The target is a response regulatory domain-containing protein from Methylophilus.

Target sequence: MNILIVEDDLDTREILSELLELQGHAIVTASEAHHALDILRQPSAIDLLITDVSLPGMSGIELAKISKTIQPAIGIMVCSGYGEQHCEALPFSVEWSQKPLEMDAFMAAIERFSGTRQ

Starting nanobody binder, numbered sequentially like the target: QVQLQESGGGLVQAGGSLRLSCAASGSDFIILSMGWYRQAPGKEREQVAGIRRNGRTNYADSVKGRFTISRDNDTVYLQMNSLKPEDTAVYYCAARAIGRGGRITAHQYWGQGTQVTVSS

Backbone model:
């Protein structure tokens, strides 16, 4: 899969990128939502957006909504910390992952996108 | 536990070359990125070069064009050419590793260090 990771923490961004590259995925990263949108507006298809709920300037939920407008077939995974739960009803499926991320659960969630596109 | 074994340090004249090597070992870990750091007396430890498992590299500006990092599995090398007296430091091998289960958390592991001395 072509995966876009949006994460403002450099350490987390590098760990997830290297981990998913080991699994054979092609990874593009952004540290904030504006850069992520610039990537999504390019002609290359992104299969999965992985974003935090809390980003500089724009929530990950807002980013996911715009991302679906730009690339309607894109899968969405949103990572939330303790107390960052989101209850807004959305017109598209979202895979929710609670931080701190756990290896088995995270990889299983990634594998769900490899079998189907949302 | 990840263990790192460094070799290749020594004394060299300015303009000379050295090649450092470091082998990482450990059970139940995935070795992600590897690299080299250095620390001169009275200074903070600084990254010299890094390499990811996919071969992507990064370098400190002070060594670009003179140093080359390379990697073969869990062994990392640093080829140091055109050495200067200001390159004199203890050079440390470093590896980031993640446990195969549990929380997704990487830890940085360090070697014992190898002295590089560049005489004028």

All structures and binding effects described here came from computation, not from experiment.

## Design 1: Ile30 and Gly102

The binder's substitutions were Ile30 to Met in CDR1 and Gly102 to Glu in CDR3. Ile30 had grazed target Leu22, while Gly102 had formed a backbone-to-backbone hydrogen bond with target Met103. The pair was predicted to destabilize the complex, and the starting design remained the running best. No reliable pose emerged. A glutamate close to the target's own Glu102 may have been unwelcome, though the two effects could not be separated.

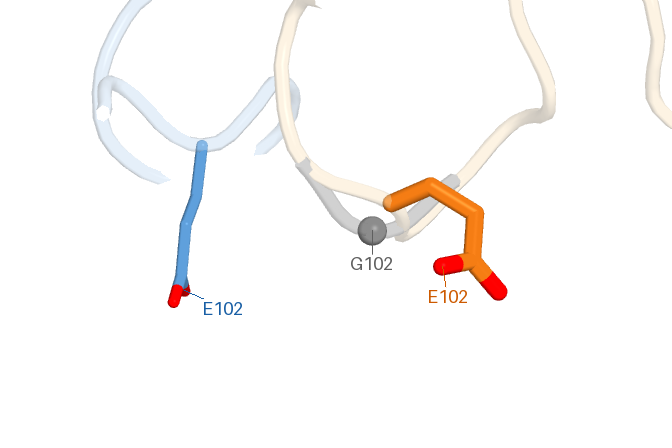
Binder Gly102 to Glu beside target Glu102, with the old side chain gray, the new one orange and target residues blue. The close-ups each come from a single predicted structure, whose polar contacts are dashed; the discussion ignores those that don't recur across predictions.

## Design 2: Leu32 and Gly102

This design combined Leu32 to His with Gly102 to Lys. Leu32, in CDR1, had rested against target Glu18, and Gly102 had bonded to the target's Met103 backbone. The calculation strongly disfavored the combination and could not place the binder with confidence. With both charges now tried at binder position 102, having any side chain there looked a possible problem.

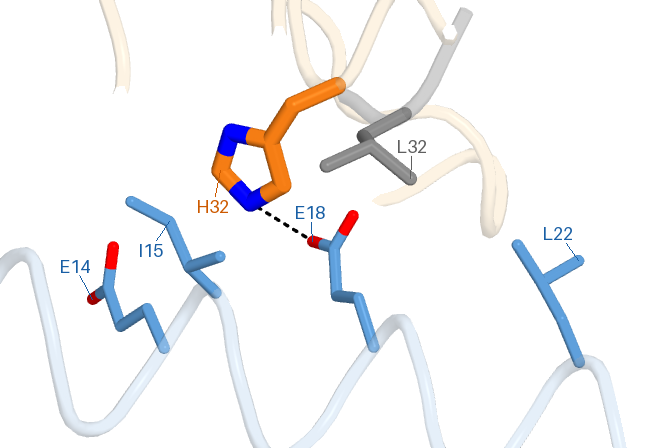
Binder Leu32 to His, with target Glu14, Ile15, Glu18 and Leu22.

## Design 3: Arg103

The only substitution was Arg103 to Tyr in CDR3, where the arginine had packed against Pro100 in a target loop. Predicted stability was essentially unchanged, and the substitution was not kept. The tyrosine lay against target Pro100 and Glu102, while binder Arg52 exchanged its salt bridge to target Glu21 for one to Glu14. A ring and a long arginine chain apparently covered the proline about equally well.

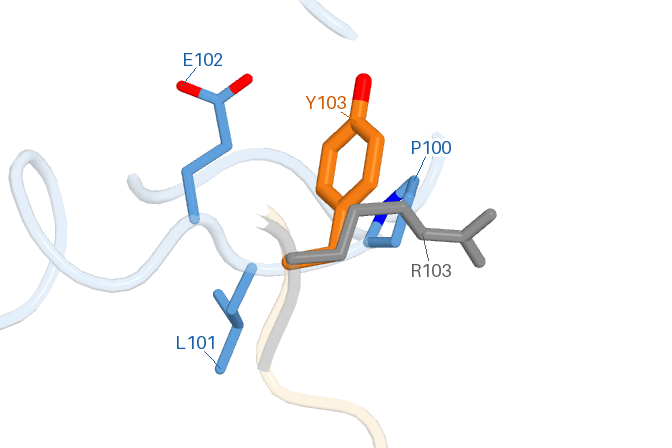
Binder Arg103 to Tyr, with target Pro100, Leu101 and Glu102.

## Design 4: Leu32 and Arg96

Leu32 to His was paired with Arg96 to Ser in CDR3. The leucine had contacted target Glu18, and the arginine had formed a salt bridge with target Asp11. The calculation neither favored nor disfavored the pair, so the running best stood.

His32 packed against target Glu14 and Ile15 and hydrogen-bonded to Glu18, while Ser96 made no lasting contact. Binder Arg52 left target Glu18 and Glu21 for Asp11 and Glu14, perhaps compensating for the missing arginine. The tolerance of histidine here cast suspicion on Lys102 in design 2.

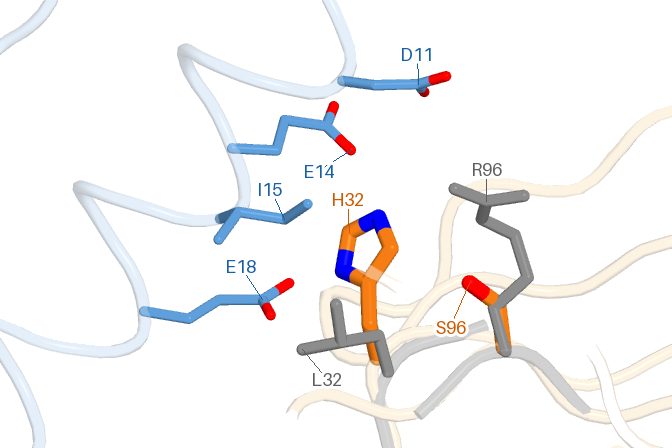
Binder Leu32 to His and Arg96 to Ser, with target Asp11, Glu14, Ile15 and Glu18 and the old binder laid onto the new pose.

## Design 5: Arg53 and Arg56

Both substitutions fell in CDR2: Arg53 to Leu and Arg56 to Asn. Arg53 had leaned on target Leu22, whereas Arg56 had no persistent partner. Together they were predicted to destabilize the complex and were discarded. The pose was uncertain, but removing two positive charges may have weakened attraction to the target's acidic helix.

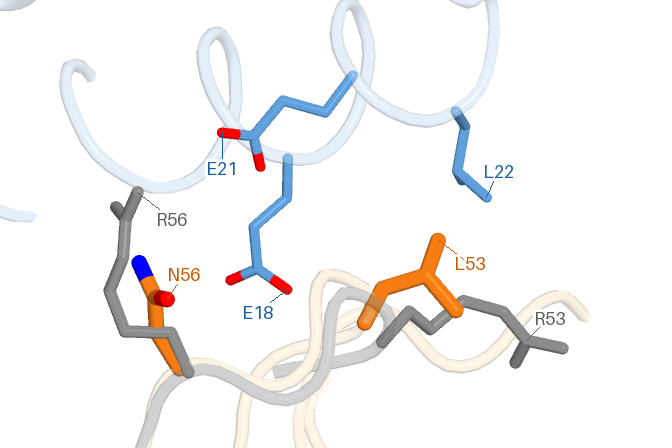
Binder Arg53 to Leu and Arg56 to Asn, laid onto the earlier pose, with target Glu18, Glu21 and Leu22.

## Design 6: Arg53 and Asn54

Next came Arg53 to Gln and Asn54 to Ser. The binder's arginine had packed against target Leu22, and its asparagine had hydrogen-bonded to target Glu21. The calculation showed no real preference, and neither was adopted. Gln53 still covered Leu22, Ser54 only brushed Glu21, and binder Ile104 lost contact with target Leu19. Position 53 seemed able to do its packing without a charge.

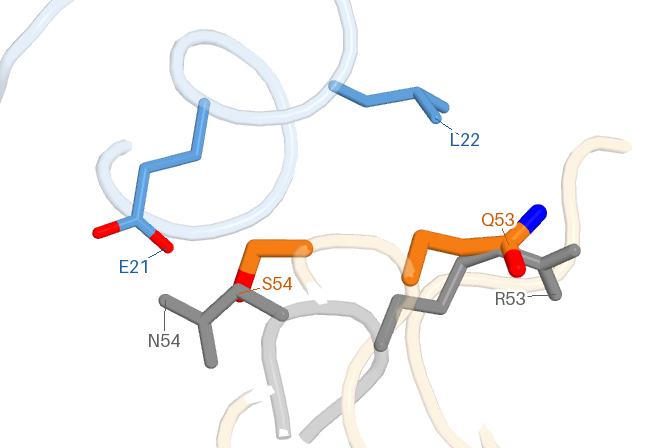
Binder Arg53 to Gln and Asn54 to Ser, with target Glu21 and Leu22.

## Design 7: Leu32 and Ser33

Leu32 to Val and Ser33 to Gly shortened neighboring CDR1 side chains, the first of which had packed against target Glu18 while the second barely reached it. The modelled complex was about as stable as the running best, which was retained. Val32 still met Glu18, and Gly33 had no steady contact. Binder Ile30 gained packing on target Leu22, Ile98 moved from target Met103 to Ile15, and Arg52 lost its bridge to target Glu21. Gains and losses may have cancelled.

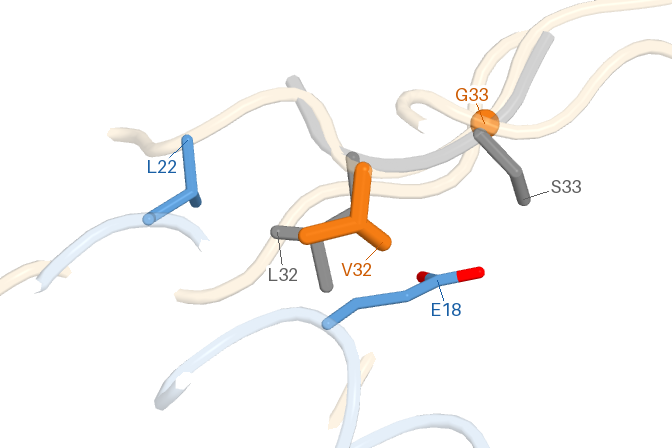
Binder Leu32 to Val and Ser33 to Gly, with target Glu18 and Leu22.

## Design 8: Gly101 and Ile104

In CDR3, Gly101 to Ser accompanied Ile104 to Tyr. Gly101 had only skimmed target Met103. Ile104 had nestled among target Leu19, Leu101, Glu102, Met103 and Phe106, with a backbone hydrogen bond to Leu101. A large destabilization was predicted, and the design was dropped. No trustworthy pose was found. Tyrosine was plausibly too bulky for this mostly hydrophobic pocket, although it was not tested alone.

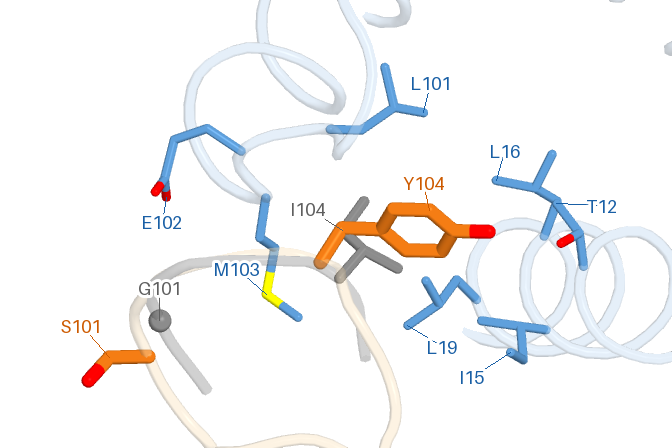
Binder Ile104 to Tyr and Gly101 to Ser, with target residues including Ile15, Leu19, Leu101 and Met103.

## Design 9: Arg56, Ile98 and Ala106

The substitutions were Arg56 to Leu, Ile98 to Leu and Ala106 to Val. Arg56 had lacked a steady contact, while in CDR3 Ile98 had touched target Met103 and Ala106 target Ile15. The set was disfavored by the calculation and set aside. Without a dependable pose, lost charge, altered branching and crowding against Ile15 all remained possible causes.

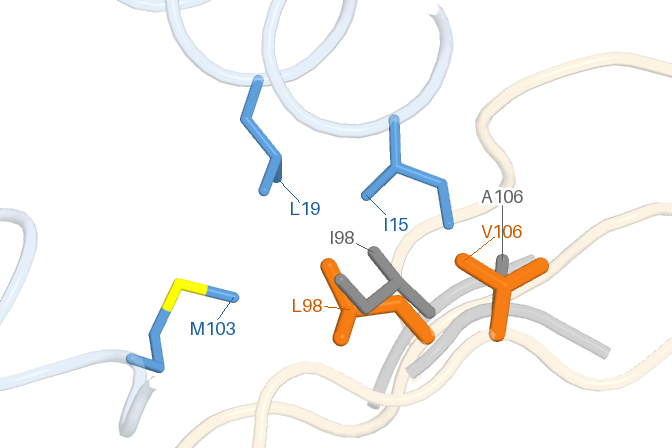
Binder Ile98 to Leu and Ala106 to Val, with target Ile15, Leu19 and Met103.

## Design 10: Ser33 and Asn54

Ser33 to Tyr was made with Asn54 to Asp. The serine had lightly touched target Glu18, and the asparagine had hydrogen-bonded to target Glu21. This pairing was predicted to destabilize the complex and went no further. The binder's placement was unresolved. Aspartate could have repelled Glu21, and tyrosine may have been too large beside Glu18.

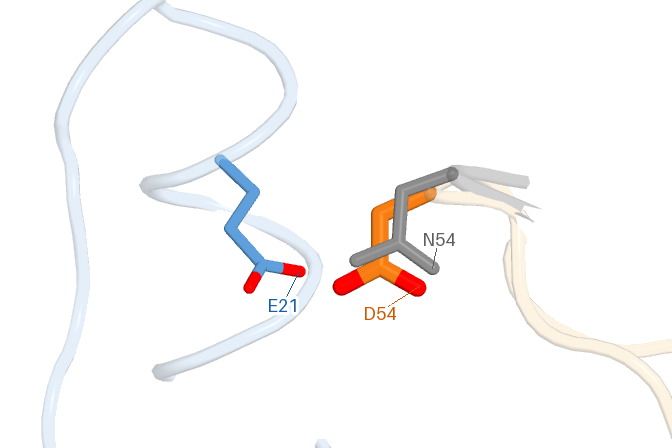
Binder Asn54 to Asp, laid onto the earlier pose, with target Glu21.

## Design 11: Asn54

Asn54 to Ser was tested alone, replacing the residue that had hydrogen-bonded to target Glu21. It made no appreciable difference to the prediction, and the starting design stayed the running best. Serine only just reached Glu21, suggesting that the original bond was worth little, as often holds for bonds exposed to water.

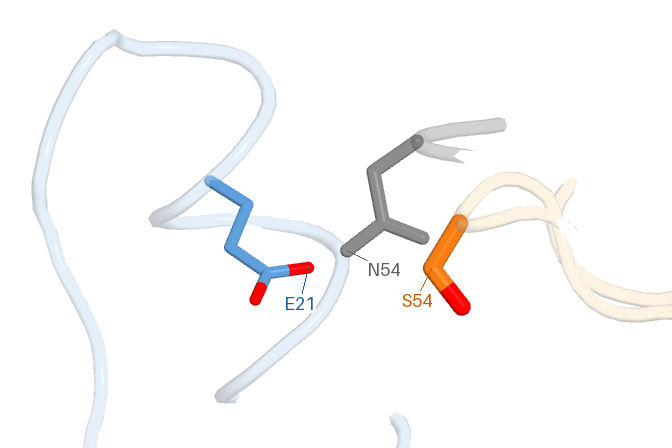
Binder Asn54 to Ser, with target Glu21.

## Design 12: Arg52, Asn54 and Ile104

This design carried Arg52 to Asn, Asn54 to His and Ile104 to Lys. Arg52 had packed against target Glu18 and formed salt bridges with it and Glu21, Asn54 had bonded to Glu21, and Ile104 had filled the target's hydrophobic pocket. The calculation heavily disfavored the trio, which was rejected. It gave no credible pose. Losing the salt bridges and putting a charge into the pocket could each have been costly.

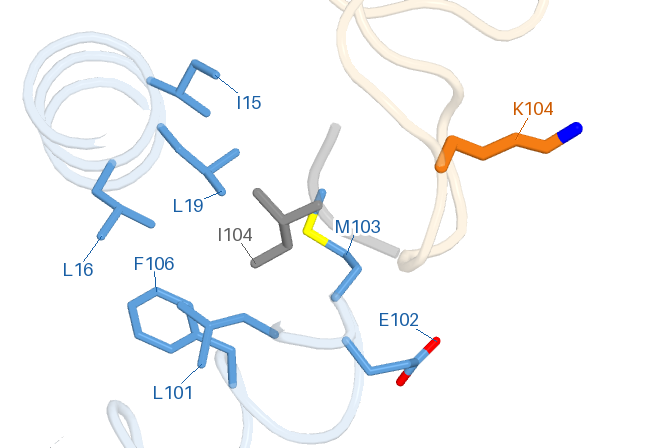
Binder Ile104 to Lys, laid onto the earlier pose, with target residues including Leu16, Leu19, Leu101, Met103 and Phe106.

## Design 13: Ser33 and Arg53

Ser33 to Thr was combined with Arg53 to Lys. Ser33 had been in marginal contact with target Glu18, and Arg53 had lain against target Leu22. The pair was predicted to stabilize the complex and became the running best.

Thr33 hydrogen-bonded to Glu18 through both backbone and side chain, while Lys53 kept the Leu22 contact and the positive charge. Threonine's branched side chain may have held its hydroxyl toward the carboxylate, though neither substitution was isolated.

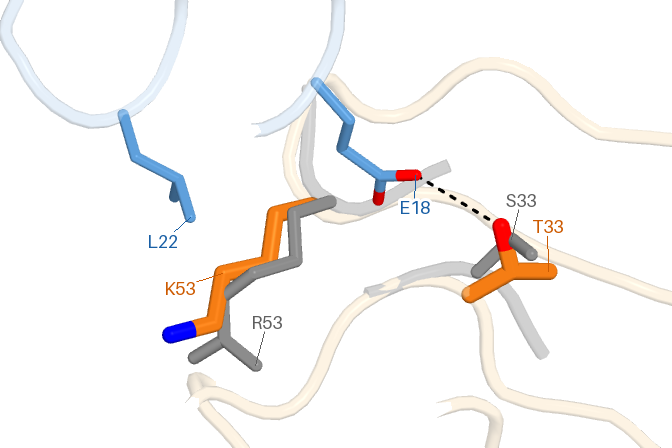
Binder Ser33 to Thr and Arg53 to Lys, with target Glu18 and Leu22.

## Design 14: Leu32 and Asn54

On this new background, Leu32 to Tyr and Asn54 to Arg replaced residues that had packed against target Glu18 and hydrogen-bonded to target Glu21, respectively. They were disfavored by the calculation and not kept. Tyr32 reached target Ile15 as well as Glu18, and Arg54 formed a salt bridge with Glu21. However, Thr33 lost its bonds to Glu18 and Lys53 left target Leu22. The larger side chains seemed to have displaced more valuable contacts than they made.

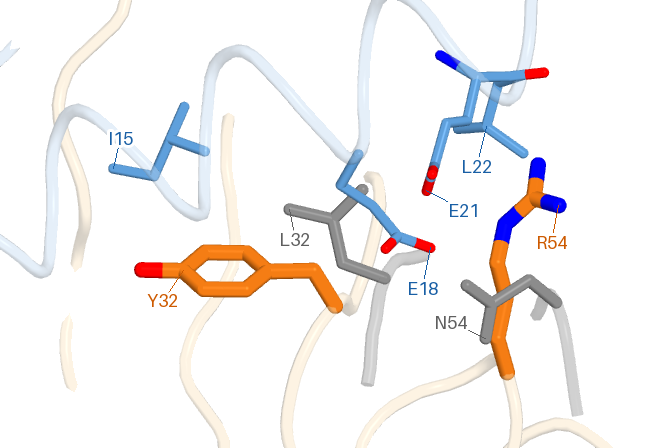
Binder Leu32 to Tyr and Asn54 to Arg, with target Ile15, Glu18, Glu21 and Leu22.

## Design 15: Asn54 and Ile98

Asn54 to Ser returned alongside Ile98 to Val. In the running best, Asn54 had bonded to target Glu21 and Ile98 had packed against target Leu19 and Met103. The calculation favored this design, and both substitutions were carried forward. Ser54 merely grazed Glu21 and Val98 kept only Met103, so the contacts did not explain the gain. Serine's earlier neutrality hinted at a role for valine, but on a different background.

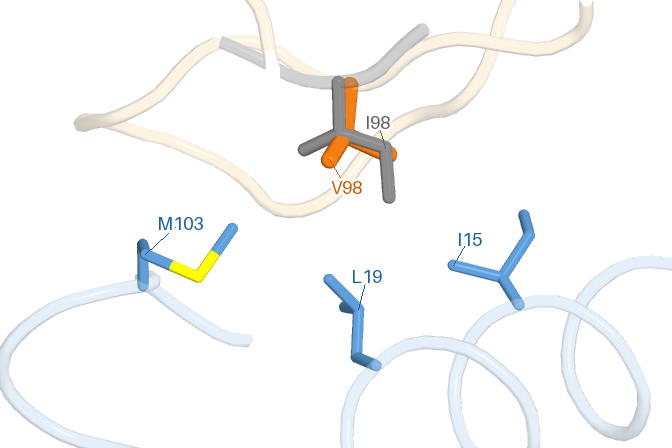
Binder Ile98 to Val, with target Ile15, Leu19 and Met103.

## Design 16: Gly102

Gly102 to Glu was now made alone, at the binder residue whose backbone had bonded to target Met103. It was predicted to destabilize the complex severely, and glycine was retained. The backbone bond survived, so lost contacts were not the explanation. Repulsion from target Glu102 may have contributed, but the lysine design had also fared poorly. A need for glycine's small size or backbone freedom would fit all three designs.

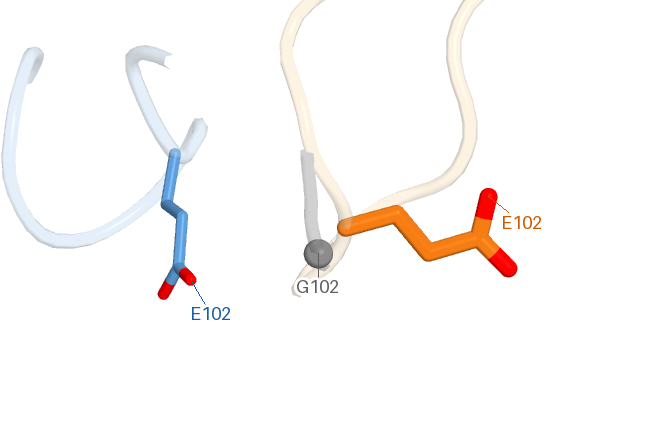
Binder Gly102 to Glu, with target Glu102.

## Design 17: Ala106

Ala106 to Gly removed a methyl group that had packed against target Ile15. The substitution was predicted to stabilize the complex and joined the running best. Gly106 hardly touched Ile15, but binder Arg96 now packed against it, and Ser54 gained a hydrogen bond to target Glu21. Extra room may have let the binder settle closer, consistent with the disfavored valine-containing design 9.

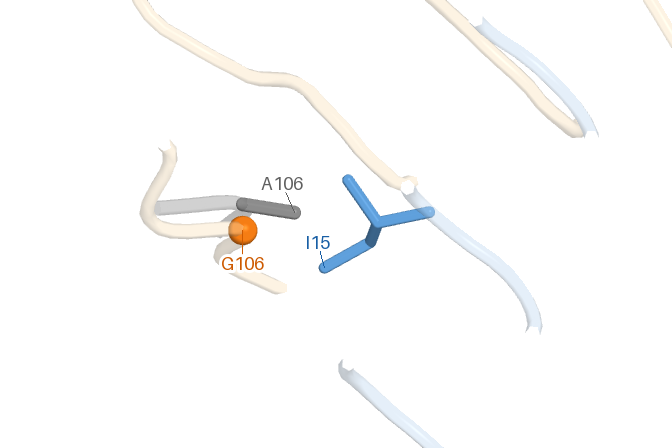
Binder Ala106 to Gly, with target Ile15.

## Design 18: Gly99, Gly101 and Arg103

CDR3 received Gly99 to Tyr, Gly101 to Thr and Arg103 to Tyr. Both glycines had skimmed target Met103, while Arg103 had packed against target Pro100 and made a backbone hydrogen bond to target Glu102. Favored by the calculation, this became the running best.

Tyr99 and Thr101 still only brushed Met103. Tyr103 packed against Pro100 and Glu102, and binder Gly102 gained a backbone hydrogen bond to target Glu102. Replacing two glycines may have stiffened the loop, but credit could not be assigned, and Tyr103 alone had earlier been neutral.

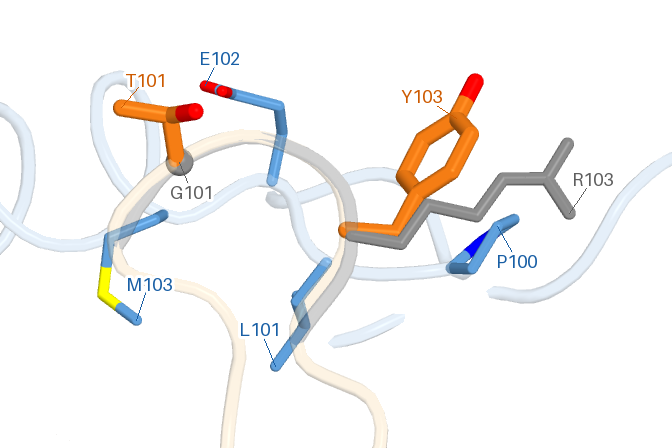
Binder Arg103 to Tyr and Gly101 to Thr, with target Pro100, Leu101, Glu102 and Met103.

## The resulting binder

Design 18 was the overall best, with a confidently modelled interface and a predicted stability far above that of the start. It carried Ser33 to Thr, Arg53 to Lys, Asn54 to Ser, Ile98 to Val, Gly99 to Tyr, Gly101 to Thr, Arg103 to Tyr and Ala106 to Gly.

Final sequence: QVQLQESGGGLVQAGGSLRLSCAASGSDFIILTMGWYRQAPGKEREQVAGIRKSGRTNYADSVKGRFTISRDNDTVYLQMNSLKPEDTAVYYCAARAVYRTGYITGHQYWGQGTQVTVSS

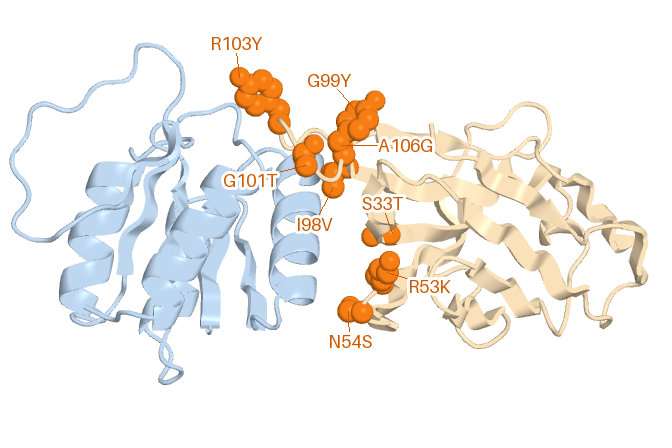
The whole final complex, with the target pale blue, the binder pale orange and side chains that differ from the start as orange spheres.

On the target's hydrophobic patch, the predictions favored binder Ile104, seated among target Leu16, Leu19, Leu101, Met103 and Phe106. Backbone bonds from binder Ile104 to target Leu101 and from binder Gly102 to target Met103 held CDR3 alongside. Glycine was preferred at binder positions 102 and 106, while position 103 accepted arginine or tyrosine over target Pro100.

Along the acidic helix, they favored positive and hydrogen-bonding side chains. Binder Arg52 bridged target Glu14 and Glu21, Arg56 also paired with Glu21, Thr33 bonded to Glu18, and a small Ser54 reached Glu21. Binder Leu32 covered target Ile15 and Glu18, and the long chain of Lys53 covered Leu22.

The clearest thing to avoid was glutamate at binder position 102. On the weaker evidence of combined substitutions, the predictions also disfavored lysine there, aromatic or charged residues at 104, loss of the CDR2 positive charges, aspartate at 54, and bulky residues that disturbed the bonds between Thr33 and target Glu18.